Student: The target is asparagine synthetase B from Bacteroidota, possibly a single domain of it: MRAIIKSAAMVVAAMTISVNAFGQEAKKPASPAMTATGKIKDANITIAYSSPSVKERKVWGELVPYNKVWRAGANDATTFETSKDITVEGKKLPAGKYSFFLIPRESGTWTAVFNKEAKQWGSYDYKEASDAVRVEVKTKTLPAKQEALVYKINKNGFTIDWDKVSVPVEIK

The starting binder is an antibody Fv, numbered sequentially along each chain: VH: QITLKESGPTLVKPTQTLTLTCTVSGFSLTDYPVNWIRQPPGKALEWLGVIRKDGSTRYNAAFMSRLTITKDNSKNQVVLTMNNMDPVDTATYYCARSADSVYRFRFDYWGQGTLVTVSS VL: DIQMTQSPSSLSASVGDRVTITCKASQDIVRSLAWYQQKPGKAPKLLIYDARDRETGVPDRFSGSGYGTDFTFTISSLQPEDIATYFCQQYDSIPFTFGQGTKLEIK

In silico complex, binder last:
């Protein structure tokens, strides 16, 4: 059964923690900046991202459209850095810093994208010609909803978990 | 209450440099990007560029060679500098806040605009 | 750059009429499209984003639809206060670009 695409657009303003000259209470950011670090073989991996929450919204096909490149996070583009050459889903990725994107698909086989331009404004200045690696990844259904988007690095690669979807990306 | 207001000269001569200031209130420049957009009389709006939360900029390539956007977060000011003005640059200049949550982009608050006339 | 072509350039209609304005993108922008209302001497006001979602406080008579390259904006029952210029804007990629506008007048 195809999910109904409907407008669930709530403006999720990023709530930042701030202190002004009058000592007013700071608020937590709506999509806090996060960093995942780990080692895979001899490669040091660093993933910097902003972690949005579901907040009772319909995510896939609504908040995040299918078939369109997505920053796989919120705010600025997600960055992926490796200290060594690695193999991502069977394709070589040289050492360096990249922006990371996903292309969600209703089929459940998504595209993971490593782009040579590491600093981007979401996907608005994305150019496919600057892609270093594009790979197909098979998603998994999570048994329980993951409210806040999270990147986790393990010995075999990394995962992106959000809502009811986990996106495993193999790294050797 | 969220507001943006453009200020600066309303008349410049050809070849001069235009400097416009956008003063914002009700939000922090560390939380939201601010864009400059212009509208020549009777014509479509043209996006000029953006200064983002971290101070980085993106420019429309058509204006990139003569356009600079800067900001001062503590003064709540965003400044547009446009060199080598020409009569075709006569337009109403707007600053606008953009909002983006995961994927939903929009210019949600606009200044009232300021008409800049470029003539001898 | 993505070109946004809007039709018609002007439109005259009576109170209560259904009004339809179209916008065509020169390449696939999926749903990355917004509609704005601009009254004379005023800044633009956002009505619709993500092709079909109404901004908070926008009356139900305003709606949008479309996907890919062809988009439609509709006022289901025109009101006197709806006199304005309406235009679309794509945000798929920079530079963000706007339609040339449709000037709406009441008969």
């Amino acid at each position: 059964m195809r999910a109904i695409i409907k407008s669930a657009a709530m403006v999720v303003a990023a709530m930042t923690i701030s202190v002004n000259a009058f000592g007013q209470e700071a608020k937590k950011p709506a999509s806090p900046a996060m960093t995942a670090t780990g080692k895979i073989k001899d490669a040091n991996i660093t993933i910097a991202y902003s972690s949005p929450s579901v907040k009772e919204r319909k995510v896939w096909g609504e908040l995040v459209p299918y078939n369109k490149v997505w920053r796989a996070g919120a705010n600025d583009a997600t960055t992926f850095e490796t200290s060594k050459d690695i193999t991502v889903e069977g394709k070589k990725l040289p050492a360096g810093k990249y922006s990371f994107f996903l292309i969600p698909r209703e089929s459940g086989t998504w595209t993971a994208v490593f782009n040579k331009e590491a600093k981007q404004w979401g996907s608005y200045d994305y150019k496919e010609a600057s892609d270093a690696v594009r790979v197909e990844v098979k998603t998994k259904t999570l048994p329980a909803k993951q409210e806040a988007l999270v990147y986790k690095i393990n010995k075999n690669g990394f995962t992106i978990d959000w809502d009811k979807v986990s996106v495993p990306v193999e790294i050797k | 209450q969220i507001t943006l207001k453009e200020s600066g000269p309303t008349l410049v001569k050809p070849t001069q440099t235009l400097t416009l200031t956008c003063t914002v209130s009700g939000f922090s420049l560390t939380d939201y990007p601010v864009n400059w957009i212009r509208q020549p009389p009777g014509k479509a709006l043209e996006w000029l560029g953006v200064i983002r939360k971290d101070g980085s900029t993106r420019y429309n390539a058509a204006f990139m060679s003569r356009l600079t956007i800067t900001k001062d977060n503590s003064k709540n000011q965003v400044v547009l500098t446009m060199n080598n003005m020409d009569p075709v640059d006569t337009a109403t200049y707007y600053c606008a806040r953009s909002a983006d949550s995961v994927y939903r982009f929009r210019f949600d608050y606009w200044g009232q605009g300021t008409l800049v006339t470029v003539s001898s | 750059d993505i070109q946004m072509t809007q039709s018609p350039s002007s439109l005259s209609a009576s109170v209560g009429d259904r009004v339809t304005i179209t916008c065509k993108a020169s390449q696939d922008i999926v749903r990355s499209l917004a509609w704005y209302q601009q009254k004379p001497g005023k800044a633009p006001k956002l009505l619709i984003y993500d092709a079909r979602d109404r901004e908070t406080g926008v009356p139900d008579r305003f709606s949008g639809s479309g996907y890919g390259t062809d988009f439609t904006f509709t006022i289901s029952s025109l009101q006197p206060e709806d006199i304005a210029t309406y235009f679309c804007q794509q945000y798929d990629s920079i530079p963000f670009t706007f339609g040339q506008g449709t000037k709406l007048e009441i008969k």

Where is the site?

Tutor: Mostly on target loops. Heavy-chain CDR-H3 lies against target L63, P65, W70 and R71, while both chains meet the aromatic pair W121 and Y124. All structures and binding effects here are computed, not measured.

Student: Taking the start as the reference, what does the first trial, heavy-chain D31->S with light-chain V30->L, do?

Tutor: It is predicted to be strongly deleterious. Heavy-chain D31 has no stable contact, whereas light-chain V30 in CDR-L1 rests against target P65 and K68. Leucine may crowd them, but no reliable pose emerges, and neither swap is isolated.

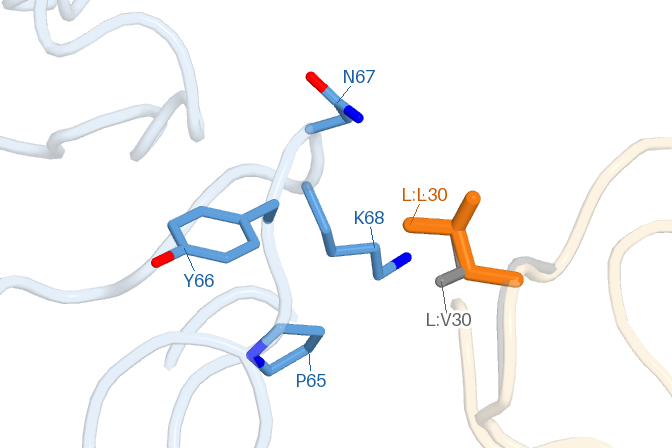
Light-chain V30->L is overlaid near target P65 and K68, with the old side chain gray, the new orange and target residues blue. The close-ups each come from a single predicted structure, whose polar contacts are dashed; the description keeps to bonds found in a majority of the models.

Student: What about heavy-chain D54->S, D100->P and Y103->W with light-chain R31->F?

Tutor: That variant is predicted to bind far more weakly. In the reference, heavy-chain D54 sits near like-charged target D76, heavy-chain D100 forms a salt bridge with target R71, and heavy-chain Y103 and light-chain R31 hydrogen-bond to target backbone. Losing polar contacts could outweigh any relief from repulsion, though the new pose is uncertain.

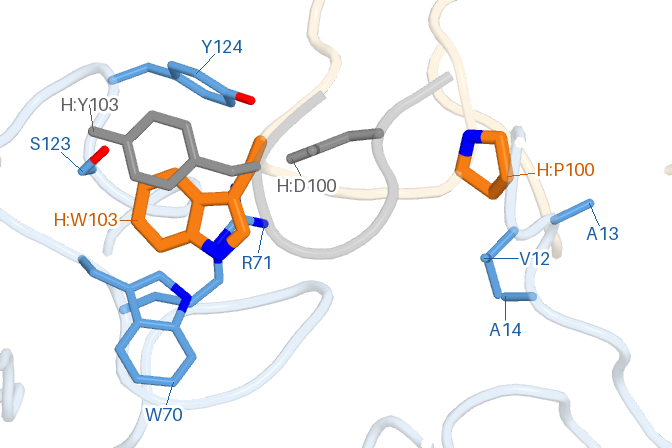
Heavy-chain Y103->W and D100->P are overlaid near target W70, R71 and Y124.

Student: And heavy-chain Y103->F and R106->W with light-chain Y49->V and S93->I?

Tutor: Together they are predicted to be strongly deleterious. Only heavy-chain Y103 has substantial contacts beforehand, lying against target P65, K68 and W70 and bonding to the V69 backbone. Phenylalanine lacks its hydroxyl, but without a trustworthy pose the cause stays open.

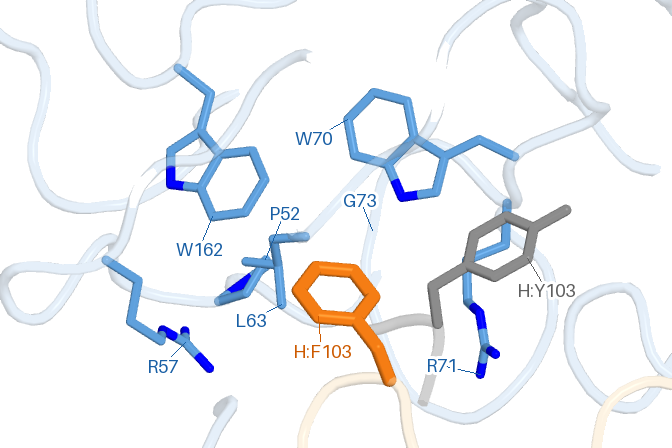
Heavy-chain Y103->F is shown with target L63, W70 and R71.

Student: How does heavy-chain Y103->I fare alone?

Tutor: It is predicted to bind more weakly. Isoleucine touches target L63 and its backbone bonds to R71, but tyrosine's contacts disappear, and neighbouring heavy-chain V102 loses target W162. A branched, nonpolar side chain seems a poor match here.

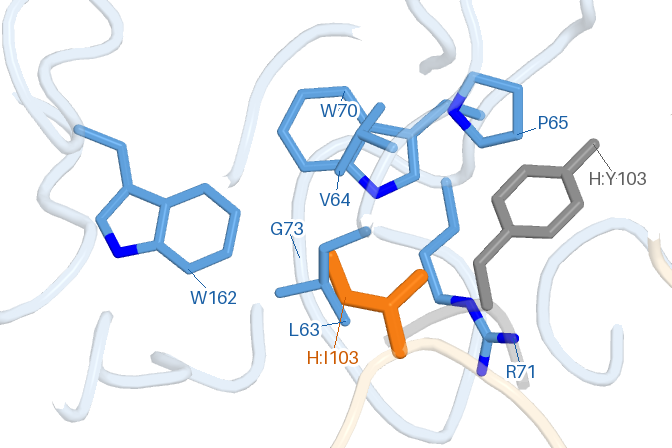
Heavy-chain Y103->I appears among target L63, R71 and W162.

Student: And heavy-chain Y103->Q?

Tutor: This swap is predicted to be neutral, so the reference keeps tyrosine. Glutamine still lies against target W70 and hydrogen-bonds to S123 and the backbone of V69 and R71. Its amide apparently compensates for the missing ring.

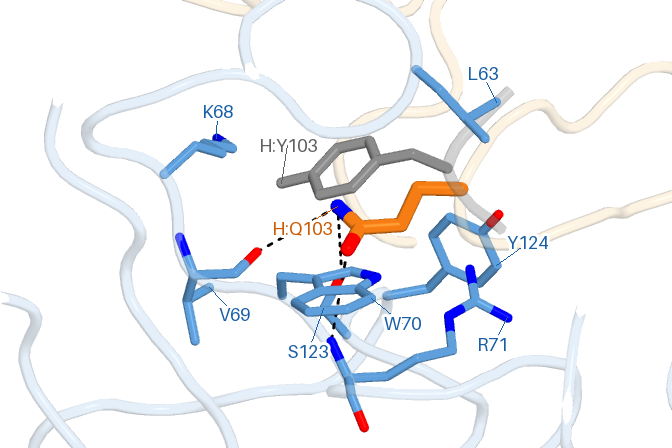
Heavy-chain Y103->Q is drawn with target V69, W70, R71 and S123.

Student: What does heavy-chain Y103->E do alongside heavy-chain R104->L?

Tutor: The pair is predicted to be deleterious. The pose moves, and the glutamate forms a salt bridge with target R71 while heavy-chain D100 loses its own, suggesting the acids compete. Leucine also fails to keep arginine's contact with target L63.

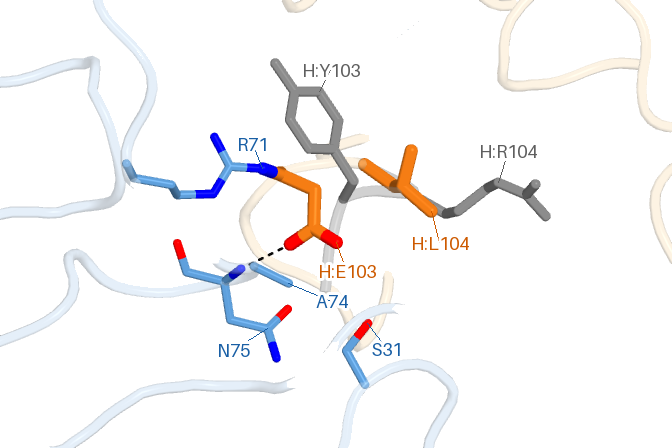
Heavy-chain Y103->E and R104->L are overlaid near target R71 and N75.

Student: What happens with heavy-chain R106->G?

Tutor: It is predicted to bind more tightly and becomes the reference. Neither residue at this CDR-H3 position holds a target contact, so glycine may act by letting the loop resettle. In the shifted pose, heavy-chain P33 meets target W121, and heavy-chain D100 bonds to the backbone of target A30. Heavy-chain K53 replaces heavy-chain R52 as the partner of target D76, and the like-charge encounter with heavy-chain D54 disappears.

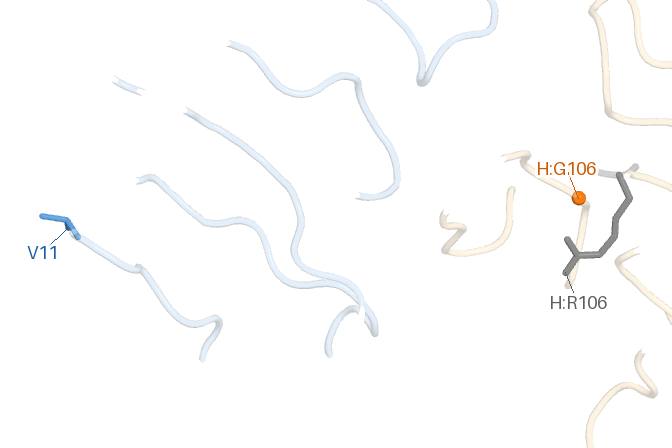
Heavy-chain R106->G is shown with target V11.

Student: On that reference, what about heavy-chain R58->K?

Tutor: The swap is predicted to be deleterious. Lysine preserves this CDR-H2 salt bridge to target D125, but heavy-chain P33 loses target W121 and heavy-chain Y103 loses target K68. The cost may lie in that packing elsewhere.

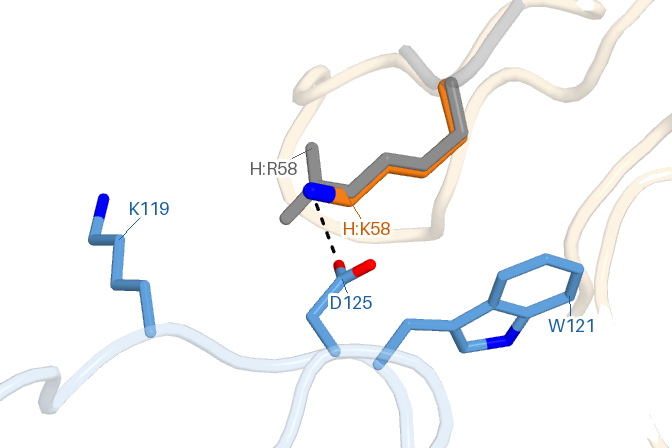
Heavy-chain R58->K appears beside target K119, W121 and D125.

Student: And light-chain S93->E?

Tutor: It is predicted to be neutral and is not kept. Both side chains only graze target Y124 from CDR-L3, which may be why the charge matters little. Elsewhere, light-chain T56 picks up target E25 while heavy-chain P33 releases target W121.

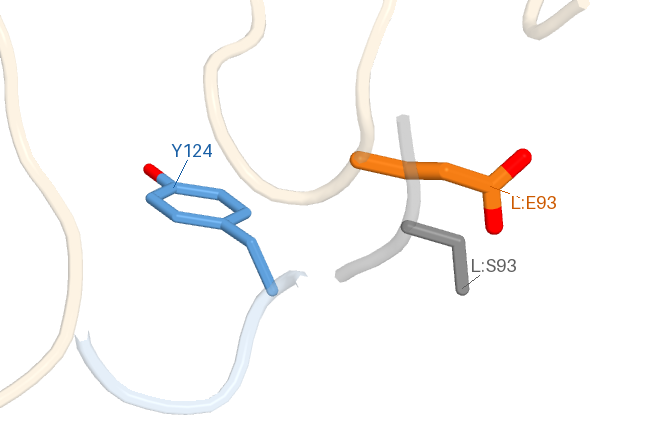
Light-chain S93->E is drawn beside target Y124.

Student: What comes of the trial combining heavy-chain K53->Y, Y103->F and G106->R with light-chain P95->S?

Tutor: That design is predicted to bind much more weakly. At heavy-chain 53, the salt bridge to target D76 becomes a hydrogen bond. Phenylalanine leaves target P65 and K68 and only brushes Y124 as the pose changes. The other two positions make no steady contact, although restoring arginine reverses the earlier favourable swap. Several effects may contribute.

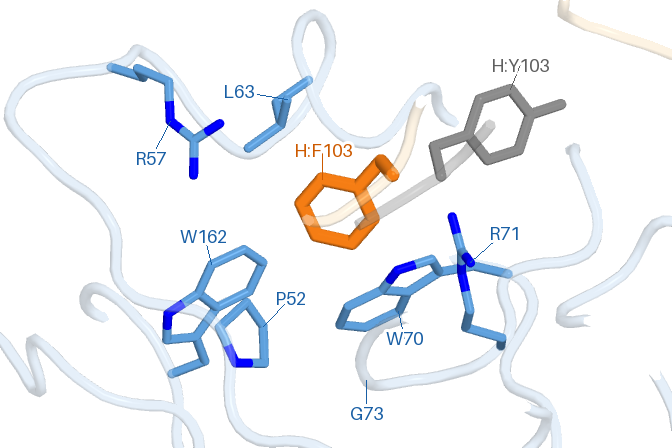
Heavy-chain Y103->F is pictured with target L63, W70 and W162.

Student: How about heavy-chain R58->K, G106->P and F107->L with light-chain S93->E?

Tutor: The set is predicted to be beneficial, and all four enter the reference. Lysine keeps the bridge to target D125, glutamate still grazes Y124, and heavy-chain 106 and 107 remain without stable contacts. The pose adjusts, bringing heavy-chain F105 against target G122. Since neither the lysine nor the glutamate helps alone, proline and leucine may be reshaping CDR-H3, but no trial isolates them.

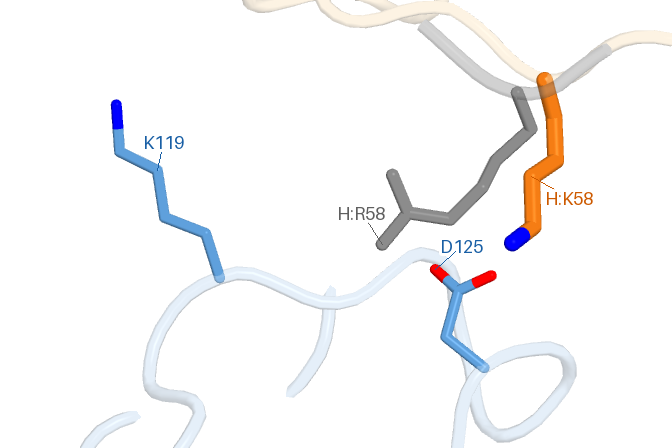
Heavy-chain R58->K is shown near target K119 and D125.

Student: And heavy-chain S98->L with heavy-chain Y103->K?

Tutor: These are predicted to be strongly deleterious. Beforehand, the serine skims target W121 and the tyrosine rests on P65 and K68. Leucine might crowd the site, or lysine might repel target K68 and R71, but there is no dependable pose to check.

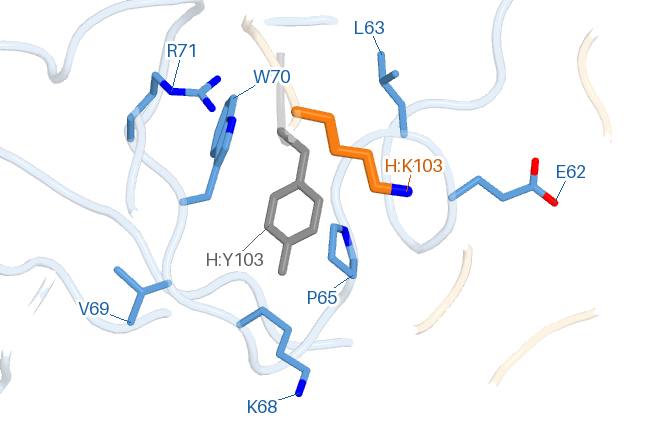
Heavy-chain Y103->K is overlaid near target P65, K68 and R71.

Student: What about heavy-chain D100->E with light-chain P95->S?

Tutor: This variant is predicted to bind more tightly, making it the reference. Aspartate hydrogen-bonds to target N75 and the A30 and S31 backbone. Glutamate keeps the A30 bond and lies along P29, A30 and N75, so its extra length may improve packing. Heavy-chain S98 also settles against target W121. Light-chain 95 has no lasting contact either way, yet may contribute through CDR-L3 shape.

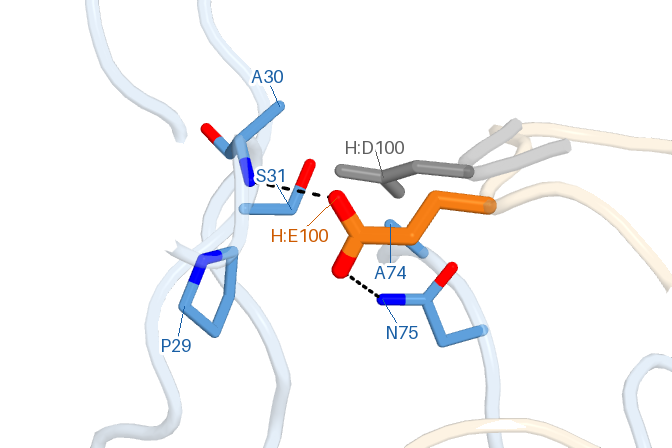
Heavy-chain D100->E appears with target P29, A30 and N75.

Student: How do heavy-chain F105->R and light-chain R31->K fare?

Tutor: They are predicted to be highly deleterious. The phenylalanine nestles among target N75, W121, G122 and Y124, and light-chain R31 pairs with target E62. Putting a charge in that aromatic patch is a plausible cause, but the variant cannot be placed reliably, and either swap could matter.

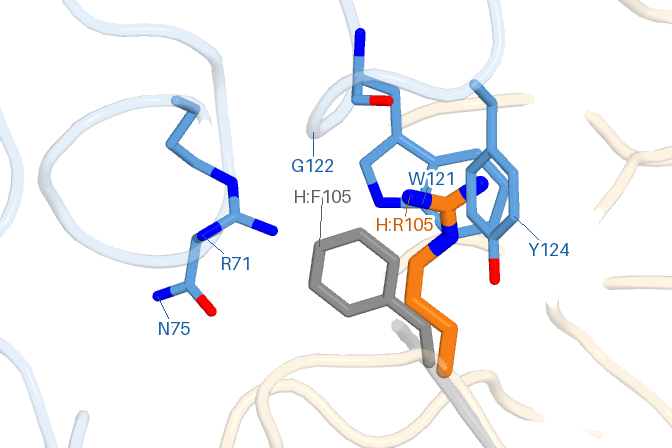
Heavy-chain F105->R is overlaid among target N75, W121 and Y124.

Student: And light-chain Y91->P?

Tutor: It is predicted to bind far more weakly. The backbone hydrogen bond to target Y124 survives, but heavy-chain K58 loses its bridge to target D125, light-chain V30 leaves target P65, and light-chain R31 loses its bond to the target E62 backbone. Proline may distort CDR-L3, or the missing ring may have supported neighbouring loops.

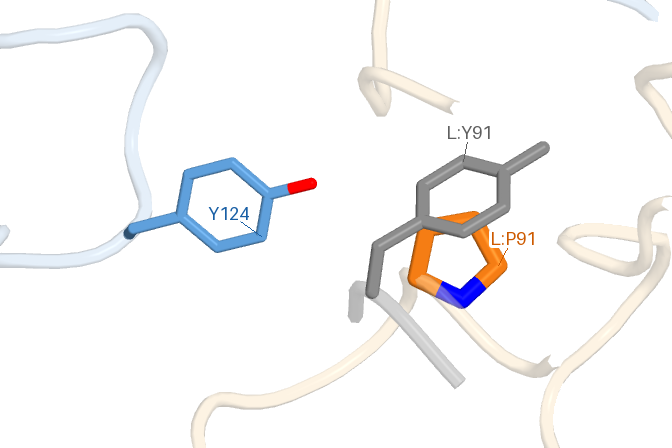
Light-chain Y91->P is drawn with target Y124.

Student: What about heavy-chain S101->I and R104->G?

Tutor: The combination is predicted to be strongly deleterious. Serine's backbone bonds to target N75, while arginine bonds to target S123 and leans on Y124. Added bulk and a lost side chain could unsettle CDR-H3, though the new pose is too uncertain to tell.

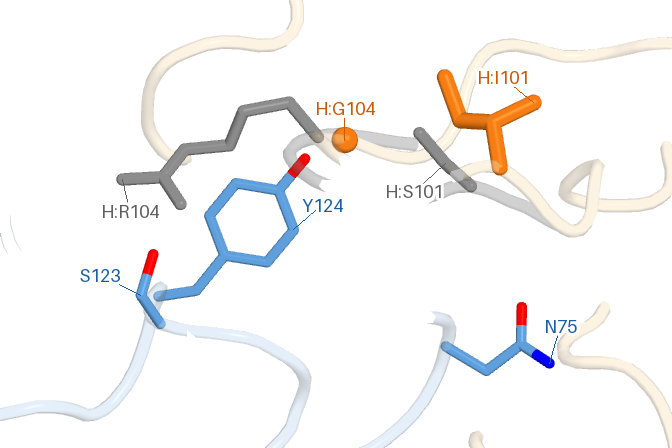
Heavy-chain S101->I and R104->G appear with target N75, S123 and Y124.

Student: Which design is best overall?

Tutor: The one carrying heavy-chain R58->K, D100->E, R106->P and F107->L with light-chain S93->E and P95->S. It is predicted to bind far more tightly than the start, with a confidently modelled interface: VH: QITLKESGPTLVKPTQTLTLTCTVSGFSLTDYPVNWIRQPPGKALEWLGVIRKDGSTKYNAAFMSRLTITKDNSKNQVVLTMNNMDPVDTATYYCARSAESVYRFPLDYWGQGTLVTVSS VL: DIQMTQSPSSLSASVGDRVTITCKASQDIVRSLAWYQQKPGKAPKLLIYDARDRETGVPDRFSGSGYGTDFTFTISSLQPEDIATYFCQQYDEISFTFGQGTKLEIK

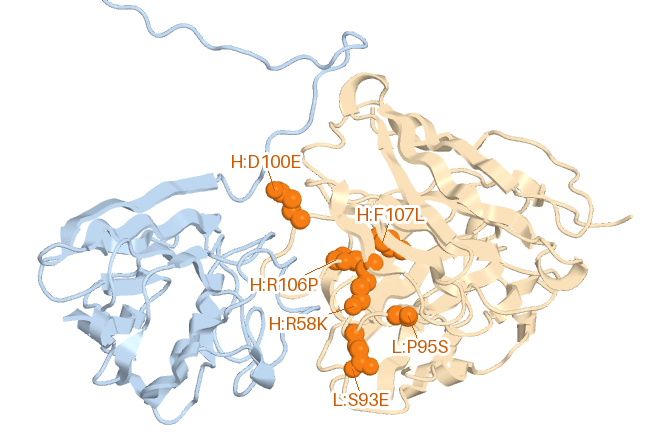
The whole final complex shows the target in pale blue and the binder in pale orange, with side chains that differ from the start as orange spheres.

Student: So what does this target want from a binder?

Tutor: The predictions favor an interface carried by heavy-chain CDR-H3. In that loop, E100 reaches target P29 and A30, small S101 offers its backbone to target N75, and nonpolar V102 fits among target P52, L63, W70 and W162. Heavy-chain 103 suits an uncharged hydrogen-bonding side chain, tyrosine or glutamine. Aromatic heavy-chain F105 covers target W121 and Y124, joined at Y124 by heavy-chain R104 and light-chain I94 and F96.

Around this core, they favor positive charges facing target acids: heavy-chain K53 at D76, heavy-chain R52 and K58 at D125, and light-chain R31 and R52 at E62. Loop shape seems to matter too, with glycine, or proline in combination, preferred over arginine at heavy-chain 106.

They disfavor isoleucine at heavy-chain 103 and proline at light-chain 91. Charges at heavy-chain 103 or 105 and replacing heavy-chain R104 also look risky, though those swaps appear only alongside others.